# Tuning a helical minibinder against a bacterial DUF4259 domain

The target was a bacterial protein containing a DUF4259 domain. Its binding site combined helical surfaces with loops, mixing acidic side chains with tryptophans, methionines and prolines. The binder, 68 residues long, faced it with two helices.

Target sequence: MGAWGTEPWSSDGAADWFAGFFEGINADAKITAAFAYTDDYDAIRAACWVLQKLGRPMIWPGDLDTLDGFLAEGIGLLTAMIDPDTDEGEEFLELWDNDASVIESVRDQIRELEMLRMPPTEAG

Starting binder: SKKTLAEYFQEESELNEEYESIKEELRADPGGPDAAAKIERAQELWKEMNEVKKKMTELFKEYLKQNQ

The two are predicted to dock like this:
Amino acid sequence: MGAWGTEPWSSDGAADWFAGFFEGINADAKITAAFAYTDDYDAIRAACWVLQKLGRPMIWPGDLDTLDGFLAEGIGLLTAMIDPDTDEGEEFLELWDNDASVIESVRDQIRELEMLRMPPTEAG
Amino acid sequence: SKKTLAEYFQEESELNEEYESIKEELRADPGGPDAAAKIERAQELWKEMNEVKKKMTELFKEYLKQNQ
Repeated sequence: MGAWGTEPWSSDGAADWFAGFFEGINADAKITAAFAYTDDYDAIRAACWVLQKLGRPMIWPGDLDTLDGFLAEGIGLLTAMIDPDTDEGEEFLELWDNDASVIESVRDQIRELEMLRMPPTEAG
Repeated sequence: SKKTLAEYFQEESELNEEYESIKEELRADPGGPDAAAKIERAQELWKEMNEVKKKMTELFKEYLKQNQ
């Protein structure tokens, strides 16, 4: 049994634990399902929150290119959700009566997901 | 040579430390003269981390097979 750092994932026991934990969850499948419909606002926001907290190279169990795709897709879905020129944004904003706090909460999610993205070759 | 899951985590952690440092530098100076080189290095580190993850995934699959 050994450890190579002070972080909670830096030991033999922790590495084994994480591998088992994420295998039982099917994280990639859960995110894919949450993003299946652009008007499933609660699922999109919750899945994006999971990505905000766990969507890092050291934590996320799956393929990192798949993860970066989820980050990009989540950003797009959340952006549309607060854009009054989209069908989903028109609906979401009406549901919340254009509440400034929920709009800022969604913007905060977008900013955090953007910070997790692999740097793209092209400035977007 | 065959590595343990913990050894793969350590390799990924070392790569990730450099990766996160480069991303911080890019946020601090996104238009700097070295920005393109930093983006390229970050992309290399991402690929290397992903290769380590693939090896960890295969190691875990072997463990599950042995326990069936």

All structures and binding changes here were computed, not observed in experiments. Each design made its swaps in the parent sequence, meaning the best binder up to that point, and was compared with it.

## 1. A42V

Binder Ala42, in helix 2, rested against target Pro119. With A42V, predicted binding went down. Valine still reached the proline, but binder Ile39 lost its contact there, suggesting that the branched side chain crowded a close fit. The swap was dropped.

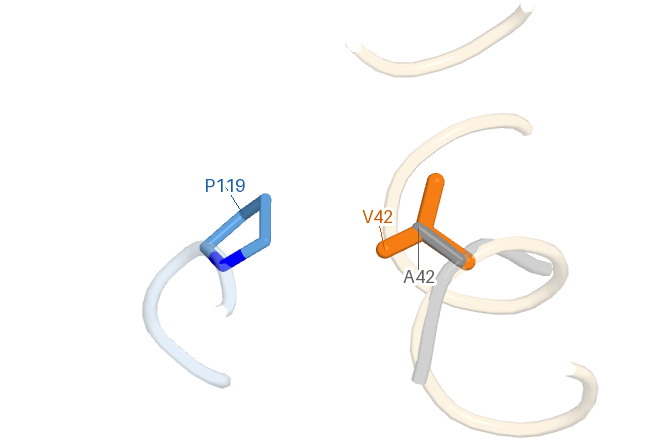
A42V beside target Pro119, with the old side chain gray, the new one orange and target residues blue. Here and below, any dashes link polar atoms that lie close in one sampled model; a bond that most other predictions lack is treated as absent in the text.

## 2. F9L

Binder Phe9, in helix 1, touched target Trp4, Ala15 and Met58. The predicted effect of F9L was neutral. Leucine kept only Ala15, and binder Ala6 left target Asp12. A smaller hydrophobic group apparently sufficed, but the parent sequence stayed unchanged.

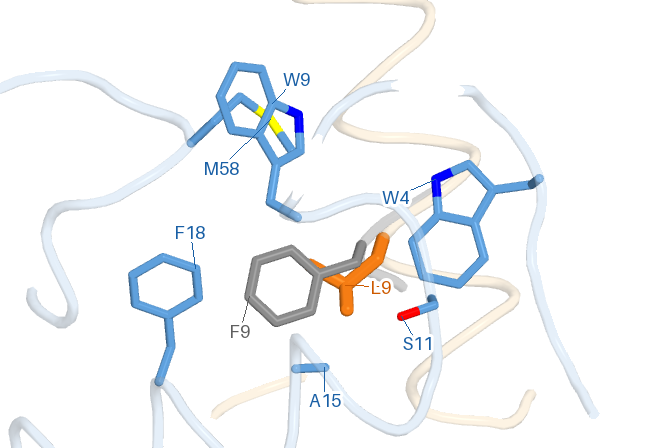
F9L with target Trp4, Trp9, Ala15, Phe18 and Met58.

## 3. F9L+N50G

This design paired the Phe9 swap with one at binder Asn50, in helix 2, which hydrogen-bonded to target Asp63 and the backbone of target Leu64. Relative to the parent sequence, F9L+N50G made the modelled interaction weaker.

Leu9 touched target Trp4 and Ala15, while Gly50 only grazed target Leu64. Since F9L alone had been neutral, N50G was the likelier cause: glycine removed both hydrogen bonds and tends to destabilize helices. Neither swap was kept.

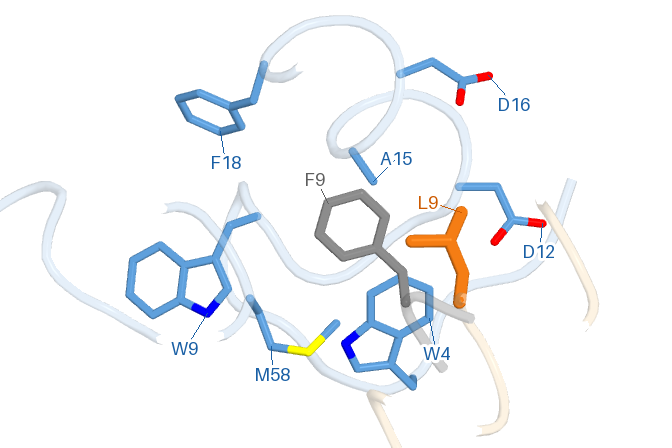
F9L among target Trp4, Trp9, Asp12, Ala15, Asp16, Phe18 and Met58.

## 4. W46K+K53L

In helix 2, binder Trp46 lay against target Pro57, Leu64, Asp68 and Met118 and hydrogen-bonded to Asp65. Binder Lys53 touched target Leu64 and bonded to the backbone of Pro57 and Trp60. With W46K+K53L in place, the binder was predicted to fall far short of the parent sequence.

The complex could not be modelled reliably, so its new contacts were unknown. Losing a broad ring, a hydrogen-bond donor or both could have been responsible. The pair was discarded.

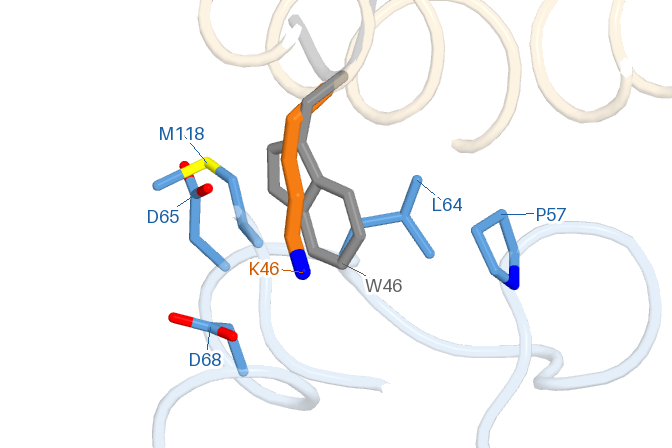
W46K, with the variant laid onto the earlier design's pose, near target Pro57, Leu64, Asp65, Asp68 and Met118.

## 5. L64K

Binder Leu64, near the end of helix 2, only brushed target Glu23. When L64K was made, predicted binding went up.

Lysine found no lasting partner in this model, and binder Ala6 and Phe60 lost contacts, so the interface did not explain the gain. A positive charge may simply have suited this acidic target. L64K entered the parent sequence.

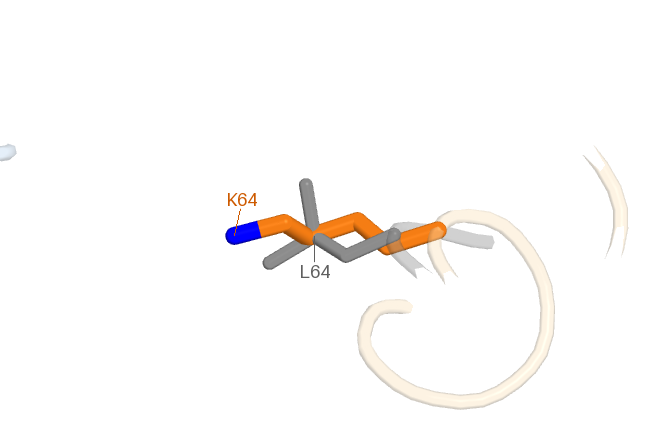
L64K, with the old binder laid onto the new pose and no target residue close enough to draw.

## 6. E12L

Binder Glu12, in helix 1, sat against target Met58. The computed effect of E12L on binding was positive. Leucine kept that contact, while binder Phe9 gained target Ser10 and Ser11. A nonpolar side chain probably suited methionine better than a carboxylate, which is costly to shield from water. E12L was carried forward alongside L64K.

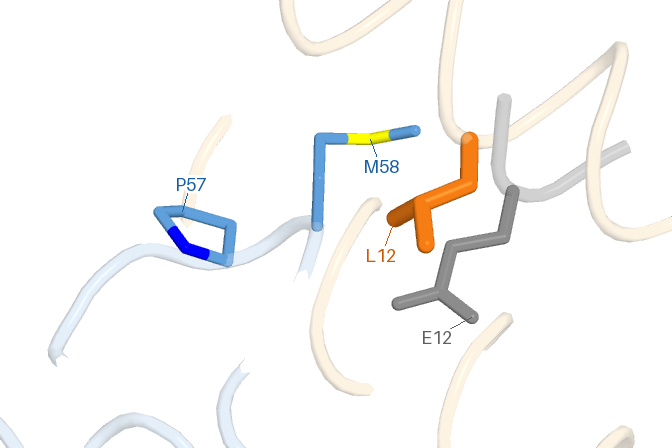
E12L beside target Pro57 and Met58.

## 7. Q43W

Binder Gln43, in helix 2, touched target Met118 and hydrogen-bonded to Thr121 and the backbone of Pro119. Compared with the parent sequence, Q43W made the predicted interaction much weaker.

Tryptophan leaned on target Met118 and Thr121 but made neither hydrogen bond. This loop seemed to need well-placed polar groups more than added surface, and glutamine stayed.

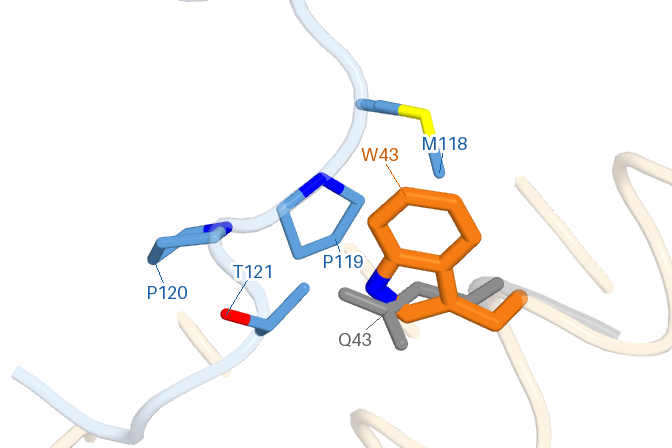
Q43W with target Met118, Pro119, Pro120 and Thr121.

## 8. W46Y

Binder Trp46 spanned target Pro57, Leu64, Asp68 and Met118, with a hydrogen bond to Asp65. Carrying W46Y, the binder appeared to match the parent sequence in the predictions.

Tyrosine gave up Pro57 and the Asp65 bond, kept the other three contacts and bonded to the backbone of target Leu64. Another aromatic ring could evidently do the job, though the swap was not adopted.

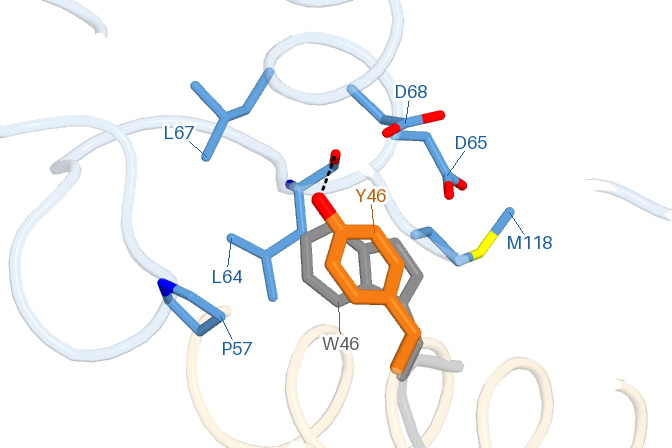
W46Y among target Pro57, Leu64, Asp65, Leu67, Asp68 and Met118.

## 9. I39H

Binder Ile39, in helix 2, nestled against target Pro119. On making I39H, predicted binding fell. Histidine left Pro119, touched target Glu122 and hydrogen-bonded to the backbone of Pro120. The new polar contact apparently did not repay the lost nonpolar cover over the proline, so isoleucine remained.

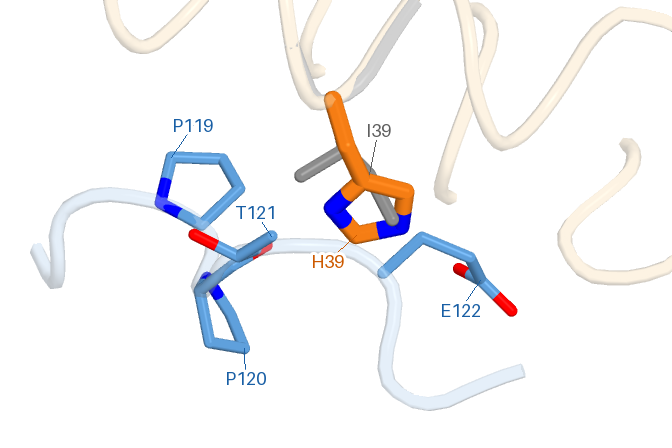
I39H along target Pro119, Pro120, Thr121 and Glu122.

## 10. K64R

In the model of the current parent sequence, binder Lys64 formed a salt bridge with target Glu23. The effect of K64R on predicted binding was neutral. Arginine preserved the bridge and also lay against the glutamate, suggesting that charge mattered more than shape here. Lysine was retained.

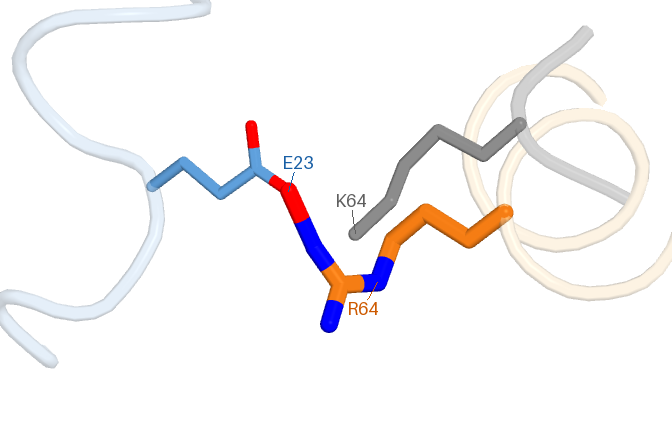
K64R facing target Glu23.

## 11. Y19H

Binder Tyr19, in helix 1, also bordered target Pro119. Relative to the parent sequence, Y19H weakened the computed interaction. Histidine only skimmed target Met118 and Pro119. Aromatic faces stack well against proline, and this smaller, more polar ring probably covered it less effectively. The swap was set aside.

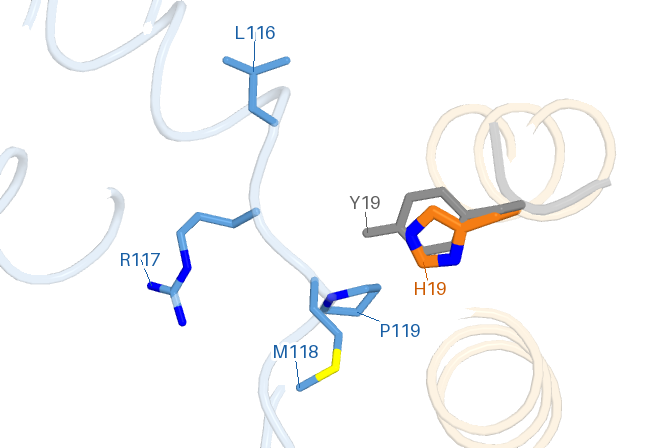
Y19H near target Leu116, Arg117, Met118 and Pro119.

## 12. Q10Y

Binder Gln10, in helix 1, touched target Trp4. With Q10Y in place, the binder was predicted to perform about as well as the parent sequence. Tyrosine made no persistent contact, while binder Ser13 picked up Trp4. The glutamine's contact seemed dispensable, but the swap offered no gain and was not kept.

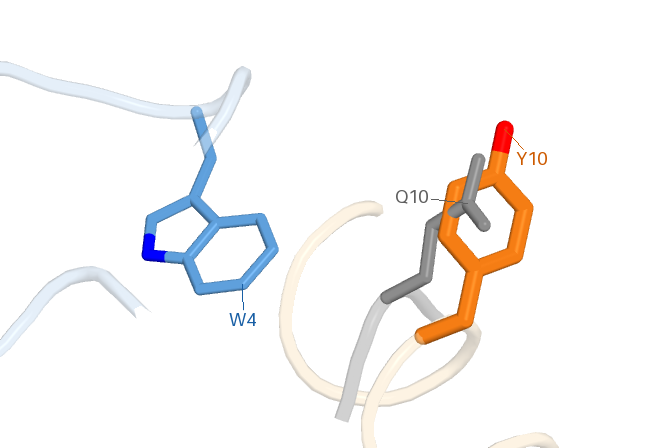
Q10Y near target Trp4.

## 13. L5V

Binder Leu5, early in helix 1, made only glancing contact with target Asp16. When L5V was introduced, predicted binding stayed put. The shorter valine had no regular partner, and there had probably been little to lose at this edge. The parent sequence kept leucine.

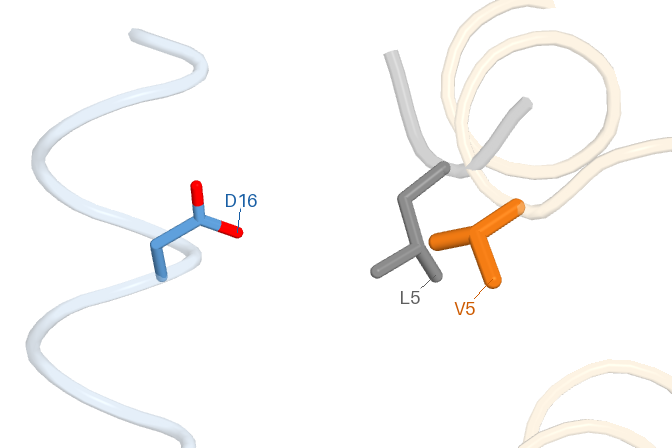
L5V near target Asp16.

## 14. F60Y+Y63K

Late in helix 2, binder Phe60 lightly brushed target Ala19 and Glu23, while binder Tyr63 had no consistent partner. The predicted effect of F60Y+Y63K was positive.

Tyr60 settled against target Ala19, Gly20 and Glu23 and hydrogen-bonded to the glutamate. Lys63 formed a salt bridge with target Asp16. In helix 1, binder Leu5 gained Asp16, and Phe9 shifted onto target Trp9 and Phe18.

A hydroxyl and a positive charge both plausibly complemented this acidic helix, but neither swap was tested alone, so the credit belonged to the pair. Both joined the parent sequence.

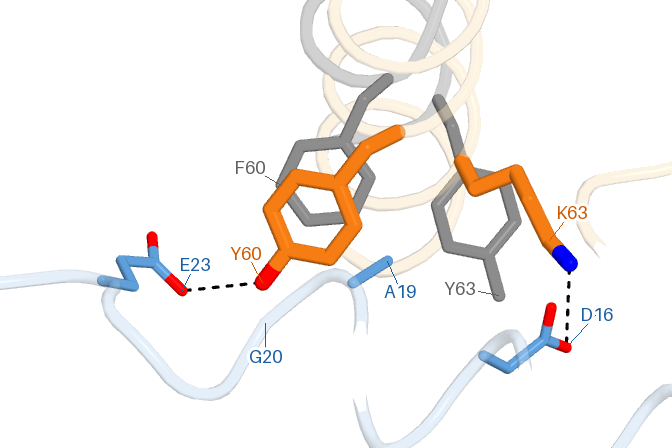
F60Y+Y63K with target Asp16, Ala19, Gly20 and Glu23.

## 15. K23Y

Binder Lys23, in helix 1, hydrogen-bonded to the backbone of target Met115, Leu116 and Arg117 and touched Pro119. Against the parent sequence, K23Y made the modelled interaction far weaker.

Tyrosine touched Met115 and Pro119 but kept only the Arg117 bond, and binder Leu26 lost the proline. Lysine's ammonium group probably capped the carbonyls at the end of this target helix, a role one hydroxyl could not fill. Lysine stayed.

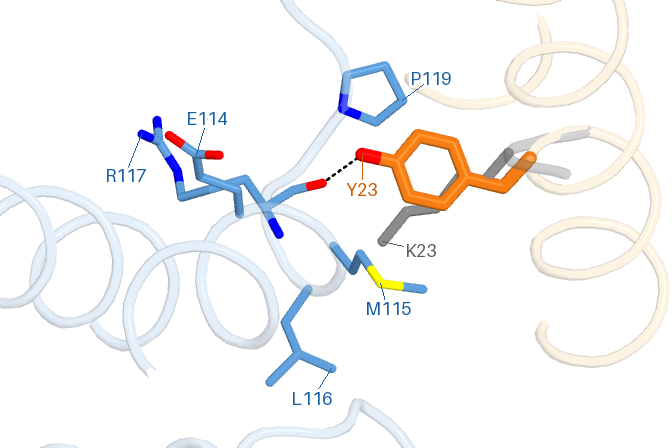
K23Y with target Glu114, Met115, Leu116, Arg117 and Pro119.

## 16. A6F+L26Q

In helix 1, binder Ala6 loosely bordered target Trp9 through Asp12, plus Ala15, while binder Leu26 rested on target Pro119. With A6F+L26Q in place, the binder was expected to underperform the parent sequence.

Phe6 met target Asp12, Gln26 held no stable contact, and binder Phe9 left target Trp9 and Phe18 for other partners. Either disturbing that region or uncovering the proline could have explained the decline. Both swaps were dropped.

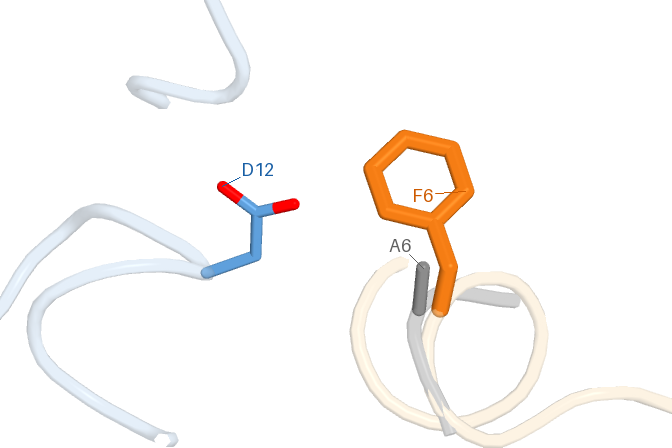
A6F near target Asp12, with the old binder laid onto the new pose.

## 17. N16L

Binder Asn16, in helix 1, touched target Met58. Once N16L was made, predicted binding dropped sharply.

Leucine reached target Trp9 and Pro57 as well as Met58, but binder Phe9 lost Trp9 and Phe18, and binder Leu5 lost target Asp16. Leucine may have disturbed the seating of helix 1, although the contacts did not clearly account for so large a loss. Asparagine was retained.

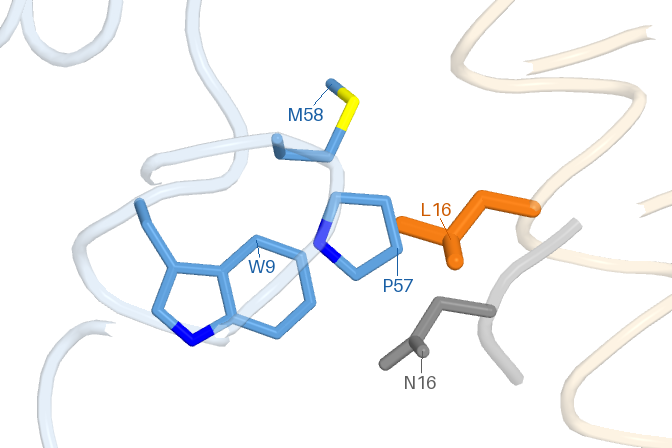
N16L with target Trp9, Pro57 and Met58.

## 18. W46F

Binder Trp46 now contacted target Leu64, Asp68 and Met118 and still hydrogen-bonded to Asp65. The computed effect of W46F was neutral. Phenylalanine lay against target Leu64, Asp65 and Met118 without any hydrogen bond. Together with W46Y, this suggested that the aromatic surface mattered more than the bond. Tryptophan stayed.

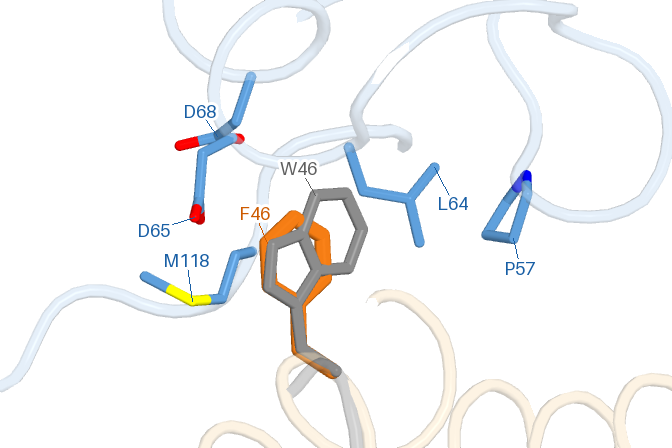
W46F among target Pro57, Leu64, Asp65, Asp68 and Met118.

## What this target wants from a binder

The best binder was design 14, carrying E12L+F60Y+Y63K+L64K. It was predicted to bind far better than the starting sequence, with a confidently modelled interface.

Final binder: SKKTLAEYFQELSELNEEYESIKEELRADPGGPDAAAKIERAQELWKEMNEVKKKMTELYKEKKKQNQ

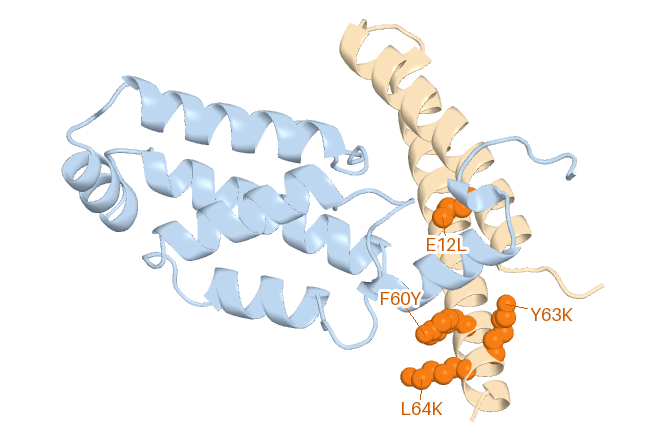
The final complex, with the target pale blue, the binder pale orange and side chains that differ from the start as orange spheres.

Around target Pro119, the predictions favored a snug, largely nonpolar enclosure of binder Tyr19, Ile39 and a small Ala42, with Leu26 also in contact. They favored precise hydrogen bonding from binder Lys23 and Gln43 to the same stretch and, by inference, from Asn50 to target Asp63 and Leu64. Binder position 46 accepted tryptophan, tyrosine or phenylalanine. Binder Lys53 bonded to the target backbone, though its contribution was never isolated.

Beside target Met58, the predictions favored leucine at binder position 12 but asparagine at 16. Along the acidic helix bearing target Asp16 and Glu23, they favored binder Tyr60 and Lys63 together, plus lysine or arginine at 64. Binder positions 5, 9 and 10 tolerated the single swaps tried.

The predictions argued against replacing the donors at binder positions 23 and 43 with bulky rings, crowding or uncovering target Pro119, and removing the ring at 46 together with the lysine at 53. Extra hydrophobic contact was no guarantee of better predicted binding, especially when neighboring residues lost their partners.